User: The target is a DUF1127 domain-containing protein from Caulobacteraceae.

Target sequence: MAGWVIAVLLERPGARAPARRYFAVGRAERAEAEWTAVDMAIGLGEQVCASPVGGQEPVEAMAELSAARMKTLGLAPGERRDLGELRPRRWLSR

Starting antibody Fv, with heavy (H:) and light (L:) chains each numbered sequentially: VH: EVQLVESGAEVKKPGSSVKVSCMASGGTFSNSVISWVRQAPGQGLEWMGGIIHIFGIPNYAQKFQGRVTITADASTSTVYMELSSLRSEDTAVYYCARRNLFKGSDTHYYAMDVWGQGTTVTVSS VL: QSALTQPASLSGSPGQSITISCSGSSSIVDDFDYLSWYQQHPGKAPKLIIYDVSKRPSGVSDRLSGSKSGTTASLTISGLQAEDEADYYCSSYDNSGKVVFGGGTKLTVL

Co-folded model of the target and the binder:
């Protein structure tokens, strides 16, 4: 079973740039993981950017996670986790 | 203000495919997630899947995975649902329904607040 | 396996109140905050009557109210009228973002 790290680009009115928020999703299908990440962002009360800003896509698959990586990182199959707005280096390493 | 208009009724033979369209009119379509919900005669509502059409991201109910394909054409504000390998139990009314994706004056993020009129698909030999 | 369970049918008399339950299973993520209710008259498309558990869209009567306790949501219709005779569905999301409907409740007004 595989998973994904998905980045979602969030509007920040009054800021010079939008923010990225990262989600880990224990679903092998990329589209399901992307859908889940958008849903989680909306559930937090965030506004997702409708179009790219500064070369960053509104929804971007950042990394695929093997079952072994998921176990090492403590992500259960089917789990979804908010990784926050800081680039999650441990989750993005090979 | 947004209205969803579906394509007309279909009569199909078992083993064939059907493609139903859902076109948005009035208001903006770009703030929408479009779901497909079917209802067999005398039965309840059954979600088949949906699409975040602006991003092209679909999500399918497990029961229909591999048989359903949902696509969007942003230039015409139209979403399509194609169901393949039809059987008699696929006889149903097929609805499209909208959920808001982005914040605006509408706060119905998770609710399907606009529904199409329904498309009757009859599968018989 | 429906994750949302509703009674198959209920009945009430004009002027009375009736409550329709919707009970979630453990497969529903803790997102009962987004539970919605739909009303469907024969031959018509469903109509959203309650969203976010207890909020009414514009144009929906204040005789309809929603609430929840734990993993059970309730739709209460007070002052029953003939036009309340319909099928009622609750809806929420499972932990993979897929939409779930309850089995529906046929409400008869006698």
């Amino acid at each position: 079973m595989a998973g994904w790290v998905i980045a979602v680009l969030l509007e920040r009115p009054g800021a010079r740039a939008p923010a990225r928020r990262y989600f880990a999703v224990g679903r092998a299908e990329r589209a399901e993981a992307e859908w889940t990440a958008v849903d989680m962002a909306i559930g937090l009360g965030e506004q997702v950017c409708a179009s790219p800003v500064g070369g960053q896509e509104p929804v971007e698959a950042m990394a695929e996670l093997s079952a072994a990586r998921m176990k090492t990182l403590g992500l259960a199959p089917g789990e979804r986790r908010d990784l926050g707005e800081l680039r999650p280096r441990r989750w993005l390493s090979r | 203000e947004v209205q969803l208009v579906e394509s007309g009724a279909e009569v199909k033979k078992p083993g064939s495919s059907v493609k139903v369209s859902c076109m948005a009119s009035g208001g903006t379509f770009s703030n929408s997630v479009i779901s497909w919900v079917r209802q067999a005669p005398g039965q309840g509502l059954e979600w088949m899947g949906g699409i975040i059409h602006i991003f092209g991201i679909p999500n399918y109910a497990q029961k229909f995975q591999g048989r359903v394909t949902i696509t969007a054409d942003a230039s015409t504000s139209t979403v399509y649902m194609e169901l393949s390998s039809l059987r008699s139990e696929d006889t149903a009314v097929y609805y499209c329904a909208r959920r808001n994706l982005f914040k605006g004056s509408d706060t119905h993020y998770y609710a399907m607040d606009v529904w199409g009129q329904g498309t009757t698909v009859t599968v018989s030999s | 396996q429906s994750a949302l369970t509703q009674p198959a049918s209920l009945s009430g008399s004009p002027g009375q109140s009736i409550t329709i339950s919707c009970s979630g299973s453990s497969s529903i993520v803790d997102d009962f905050d987004y539970l919605s209710w739909y009303q469907q008259h024969p031959g018509k498309a469903p109509k959203l009557i309650i969203y976010d558990v207890s909020k009414r869209p514009s144009g929906v009567s204040d005789r309809l109210s929603g609430s929840k306790s734990g993993t059970t949501a309730s739709l209460t219709i007070s002052g029953l009228q003939a036009e309340d005779e319909a099928d009622y569905y609750c809806s929420s999301y499972d932990n993979s973002g897929k939409v779930v409907f309850g089995g529906g409740t046929k409400l008869t007004v006698l």

Model: All structures and outcomes here are computed predictions, without experimental confirmation.

User: What does L:Val99 to Glu do in the first round?

Model: It is predicted to be neutral, so the parent sequence stays. Neither side chain makes lasting contact with the target from this CDR-L3 position, which may be why the charge is tolerated. Elsewhere, H:Tyr110 loses its hydrogen bond to the backbone of target Asp39 at no apparent cost.

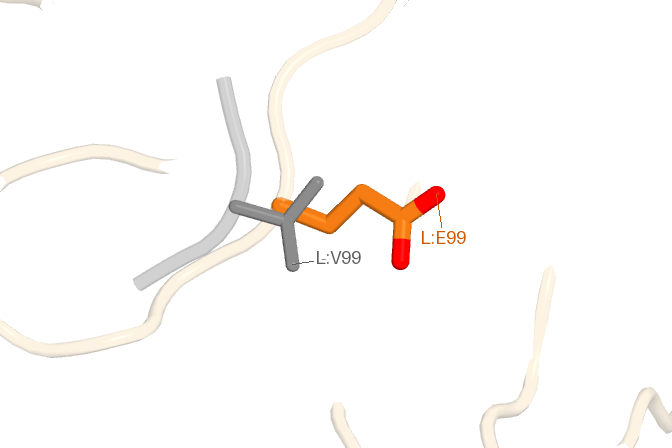
L:Val99 to Glu, with the old side chain gray and the new one orange; target residues, blue in close-ups, are too distant to appear here. In every panel, a dashed line is a polar contact in that particular model; a bond that most other predictions lack is treated as absent in the text.

User: And H:Tyr110 to Phe?

Model: This ranks higher and becomes the parent sequence. In CDR-H3, the tyrosine hydrogen-bonds to the backbone of target Asp39 and Gly43. Phenylalanine gives up those bonds and lies against Asp39, Ile42 and Gly43. This stretch of helix seems to favor a snug nonpolar ring over a hydroxyl that must shed water to bond.

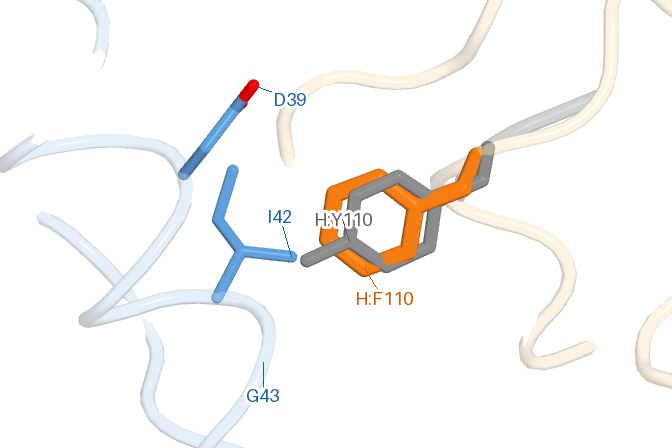
H:Tyr110 to Phe beside target Asp39, Ile42 and Gly43.

User: What about H:Gly50 to Val together with L:Asp30 to Ile?

Model: The pair is predicted to be severely damaging and is dropped. The antibody docks differently: H:Gly50 grazes target Trp35, whereas the valine grazes Ala50, and the light chain loses the faint contact of L:Asp30 with target Arg80. Valine may crowd a spot where glycine fits, but either substitution could be responsible.

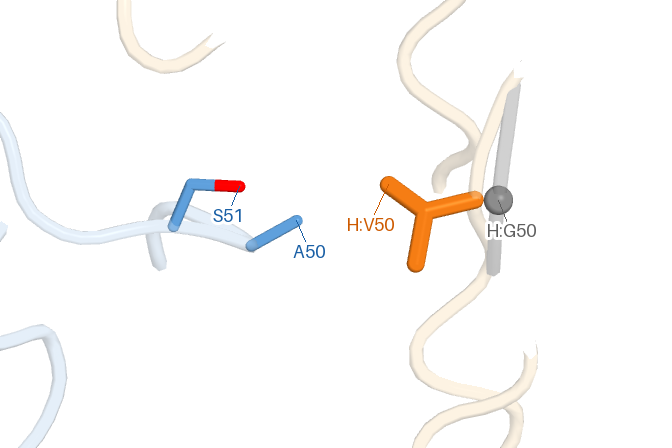
H:Gly50 to Val near target Ala50 and Ser51, with the old binder overlaid on the new pose.

User: How do H:Val33 to Ile and L:Gly97 to Ser fare together?

Model: They are predicted to stabilize the complex, and both enter the parent sequence. Isoleucine keeps valine's contact with target Trp35 from CDR-H1. In CDR-L3, glycine only skims target Trp35 and Asp39, while serine rests against the former and hydrogen-bonds to the latter. L:Asn95 also reaches target Arg80. A small hydroxyl plausibly suits this spot between a ring and a carboxylate, though neither substitution is tested alone.

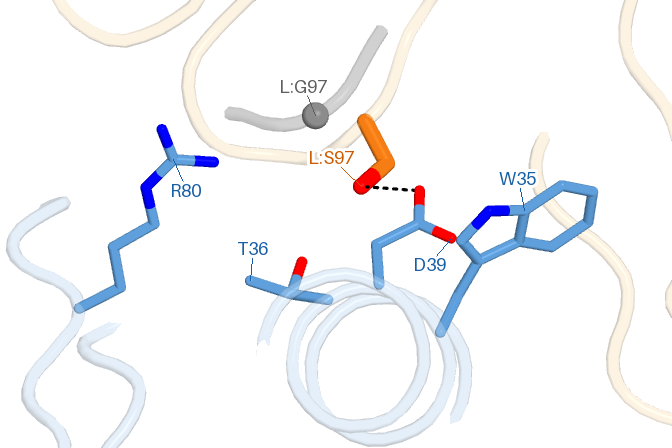
L:Gly97 to Ser among target Trp35, Thr36, Asp39 and Arg80.

User: What happens with H:Phe55 to Tyr?

Model: The prediction is beneficial, and the tyrosine is carried forward. This CDR-H2 ring still nestles among target Val48, Ala50, Pro58 and Val59, and now also meets Val38 and hydrogen-bonds to the backbone of Cys49. Adding a polar anchor while keeping the hydrophobic contacts apparently outweighs the loss of a backbone hydrogen bond from H:Lys103 to target Gln47.

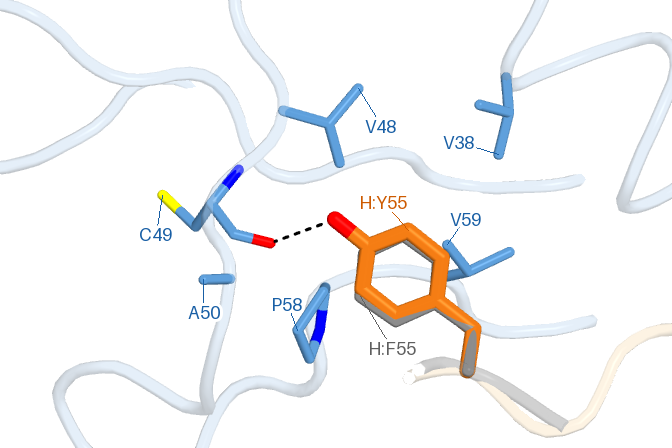
H:Phe55 to Tyr with target Val38, Val48, Cys49, Ala50, Pro58 and Val59.

User: And H:Ile54 to Leu with H:Phe102 to Asp?

Model: That design ranks far lower, so neither is kept. Leucine touches target Ala50 as isoleucine does. In CDR-H3, aspartate replaces the ring's packing against target Gln47 and Ala50 with a hydrogen bond to Gln47. New contacts from H:Asn31, H:Leu101 and H:Lys103 do not compensate. Trading a broad nonpolar surface for a charge is the likelier cause, but the two effects cannot be separated.

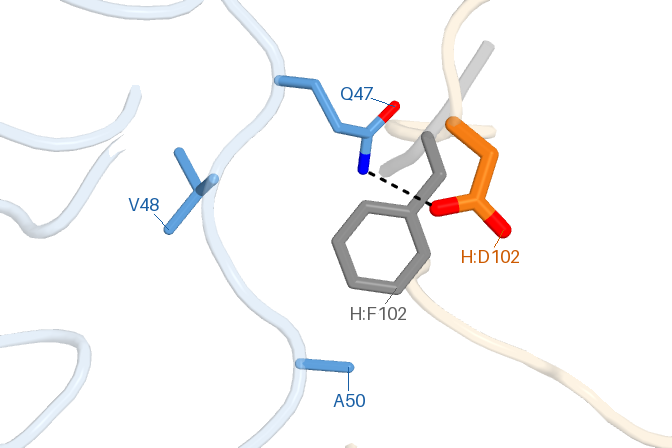
H:Phe102 to Asp beside target Gln47, Val48 and Ala50.

User: What does L:Tyr34 to Ser do?

Model: It is predicted to destabilize the complex strongly and is discarded. The CDR-L1 tyrosine only brushes target Gly43, and serine makes no consistent contact. So small a change in contacts does not explain the drop; the ring may support neighboring antibody loops.

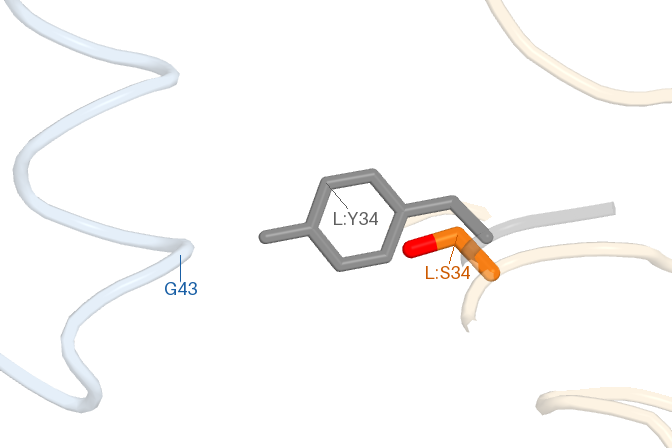
L:Tyr34 to Ser near target Gly43.

User: How about H:Ile51 to Lys?

Model: This is predicted to be highly deleterious, and isoleucine stays. Both residues have only marginal contact with target Trp35, but the surrounding CDR-H2 contacts shift. H:Ile54 leaves target Ala50, and H:Tyr55 loses Val48 and its bond to Cys49, picking up Ser51 and Pro52. H:Ile57 gains target Arg30. Position H:51 usually faces into the antibody, so a charge there may distort the loop.

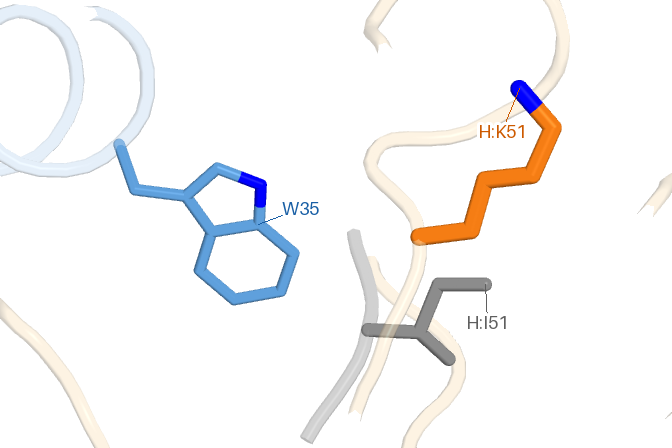
H:Ile51 to Lys near target Trp35.

User: What is the effect of H:Phe110 to Met?

Model: It ranks lower, leaving the parent sequence unchanged. Methionine holds on to target Asp39 but loses Ile42 and Gly43. Although hydrophobic, its narrow, flexible chain seems to cover the helix less well than a flat ring.

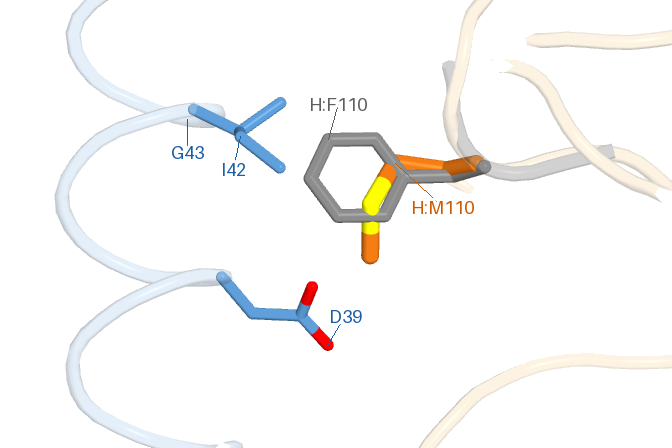
H:Phe110 to Met beside target Asp39, Ile42 and Gly43.

User: And H:Ile57 to Val plus H:Asn59 to Lys?

Model: Together they rank much lower and are set aside. In the parent sequence, H:Ile57 sits against target Ala31, Glu34, Trp35 and Val59, and H:Asn59 against Trp35. The variant adopts another binding mode, with valine at target Gln47 and lysine forming a salt bridge to Glu11. Weakened packing around Trp35 may release the original arrangement, though neither substitution can be singled out.

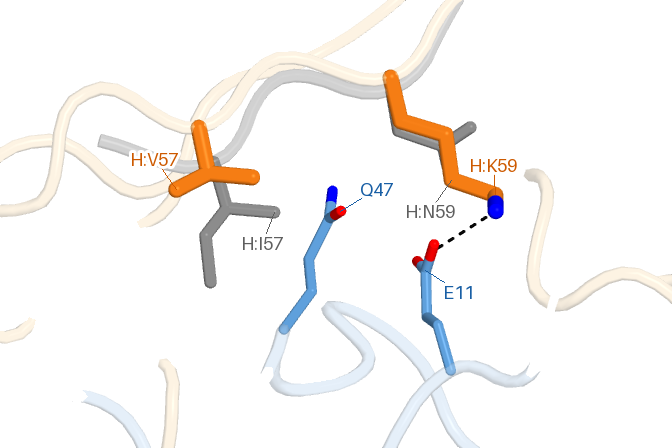
H:Ile57 to Val and H:Asn59 to Lys with target Glu11 and Gln47, the old binder overlaid on the new pose.

User: What comes of L:Asp31 to Tyr?

Model: A strongly damaging effect is predicted, so aspartate remains. Its salt bridge from CDR-L1 to target Arg80 gives way to tyrosine packing and hydrogen bonds with Asp39 and Arg80. Heavy-chain contacts also rearrange: some form, while H:Pro58 leaves target Ala31 and H:Phe102 leaves Ala50. The charge pairing seems worth more than what the bulky ring adds.

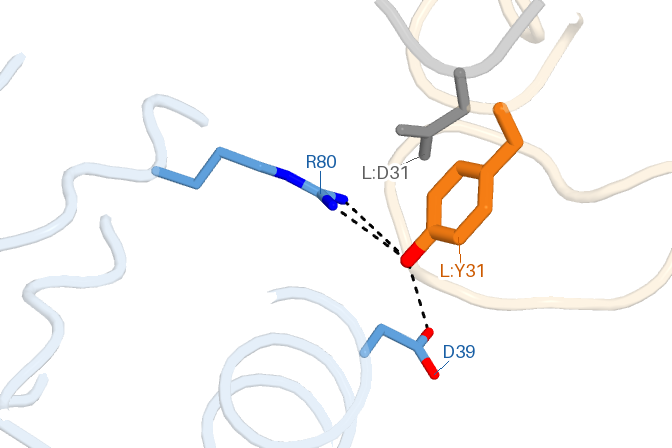
L:Asp31 to Tyr beside target Asp39 and Arg80.

User: What about H:Phe110 to Thr?

Model: It falls far below the parent sequence and is not kept. Threonine is probably too short to reach the helix, as the contacts with target Asp39, Ile42 and Gly43 all vanish. H:Phe102 also loses target Ala50, and L:Ser97 trades its contact with Trp35 for a hydrogen bond to Arg80.

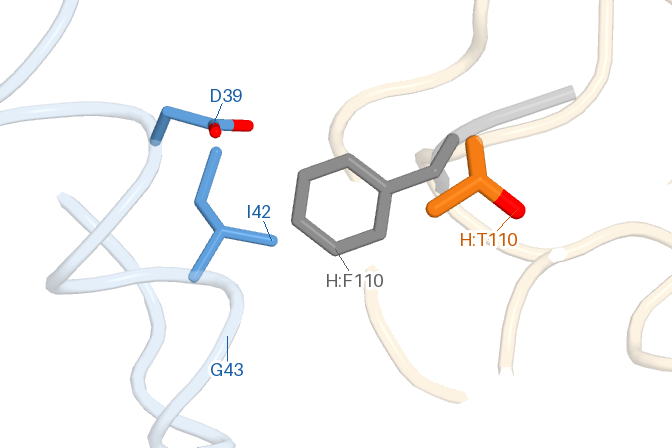
H:Phe110 to Thr near target Asp39, Ile42 and Gly43.

User: How does H:Lys103 to Arg combined with H:Phe110 to Tyr do?

Model: The combination is predicted to be very deleterious and is dropped. Where lysine skims target Gly45 and Gln47, arginine hydrogen-bonds to the Gly45 backbone. Tyrosine regains its bonds to the backbone of target Asp39 and Gly43, but no longer lies against Ile42. Among other shifts, H:Tyr55 loses target Ala50 and L:Ser97 loses its packing against Trp35. The result agrees with the earlier preference for phenylalanine, although arginine may contribute.

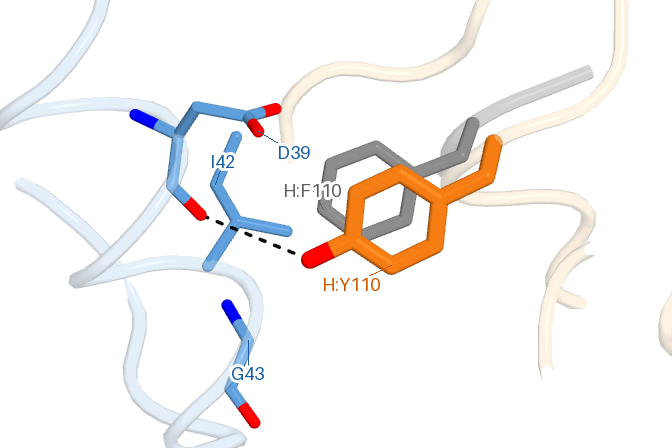
H:Phe110 to Tyr beside target Asp39, Ile42 and Gly43.

User: And H:Phe110 to His?

Model: Histidine ranks far lower, so phenylalanine stays. The smaller, polar ring makes only glancing contact with target Asp39 and Gly43 and misses Ile42. L:Ser97 again swaps target Trp35 for a bond to Arg80. Aromaticity alone appears insufficient without phenylalanine's size and nonpolar surface.

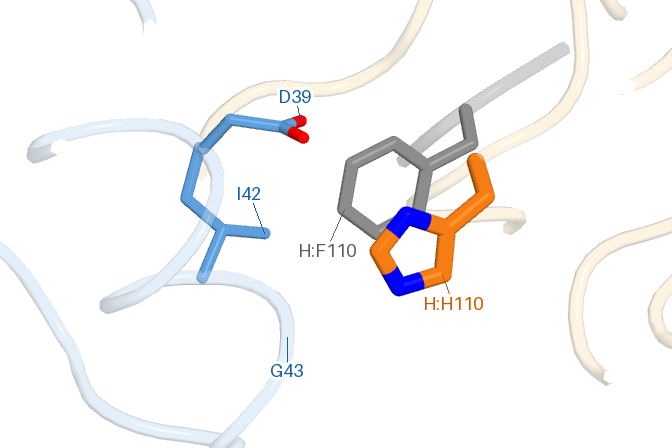
H:Phe110 to His near target Asp39, Ile42 and Gly43.

User: What does H:Tyr55 to Trp do?

Model: It is predicted to be tolerated, ranking about level, and the parent sequence keeps tyrosine. Tryptophan retains target Val38, Val48, Pro58 and Val59, and hydrogen-bonds to the backbone of Ala50 instead of Cys49. H:Lys103 regains its bond to target Gln47, while H:Ile52 loses Val38 and H:Ile54 loses Ala50. The site seems to accept either ring that can donate a hydrogen bond, with no net gain from extra bulk.

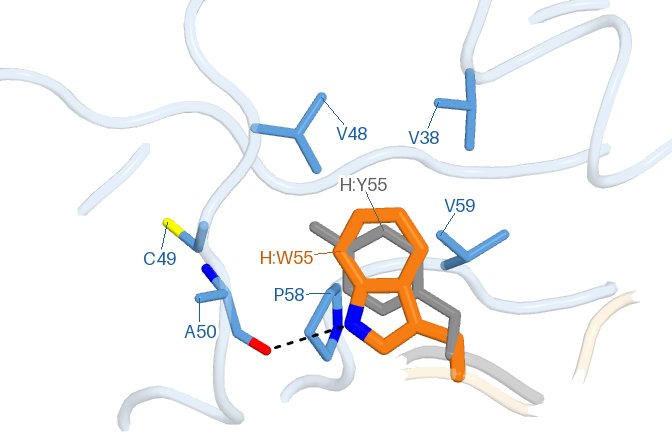
H:Tyr55 to Trp with target Val38, Val48, Cys49, Ala50, Pro58 and Val59.

User: Which design is best overall?

Model: The one carrying H:Val33 to Ile, H:Phe55 to Tyr, H:Tyr110 to Phe and L:Gly97 to Ser. It ranks far higher than the start, and its interface is predicted with confidence.

Final sequence: VH: EVQLVESGAEVKKPGSSVKVSCMASGGTFSNSIISWVRQAPGQGLEWMGGIIHIYGIPNYAQKFQGRVTITADASTSTVYMELSSLRSEDTAVYYCARRNLFKGSDTHYFAMDVWGQGTTVTVSS VL: QSALTQPASLSGSPGQSITISCSGSSSIVDDFDYLSWYQQHPGKAPKLIIYDVSKRPSGVSDRLSGSKSGTTASLTISGLQAEDEADYYCSSYDNSSKVVFGGGTKLTVL

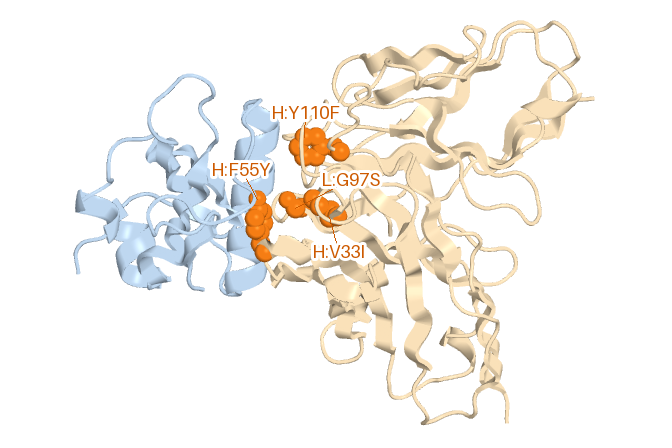
The final complex, with the target pale blue, the binder pale orange and side chains that differ from the start as orange spheres.

User: What does this target want from a binder?

Model: The predictions favor close packing along the target helix from Ala31 to Gly43 and the loop that follows. Target Trp35 is surrounded by H:Ile33, H:Ile52, H:Ile57, H:Asn59 and L:Ser97, whose small polar side chain also bonds to Asp39. At H:110, phenylalanine leads every alternative tried, covering target Ile42 alongside H:Tyr109. At H:55, an aromatic hydrogen-bond donor, tyrosine or tryptophan, suits the hydrophobic patch around target Val48 and Pro58. H:Ile54 and H:Phe102 cover target Ala50.

Complementary charges complete the modelled interface: L:Asp31 pairs with target Arg80, H:Arg99 with Asp39 and L:Lys98 with Glu32, though only the first pairing is tested.

The predictions argue against smaller or more polar residues at H:110, a charge at H:51, shrinking L:Tyr34, and exchanging the L:Asp31 charge for a ring. Paired substitutions suggest, less firmly, leaving H:Gly50, H:Ile57, H:Asn59 and H:Phe102 alone. Added hydrogen bonds appear to help when existing packing and charge pairs survive.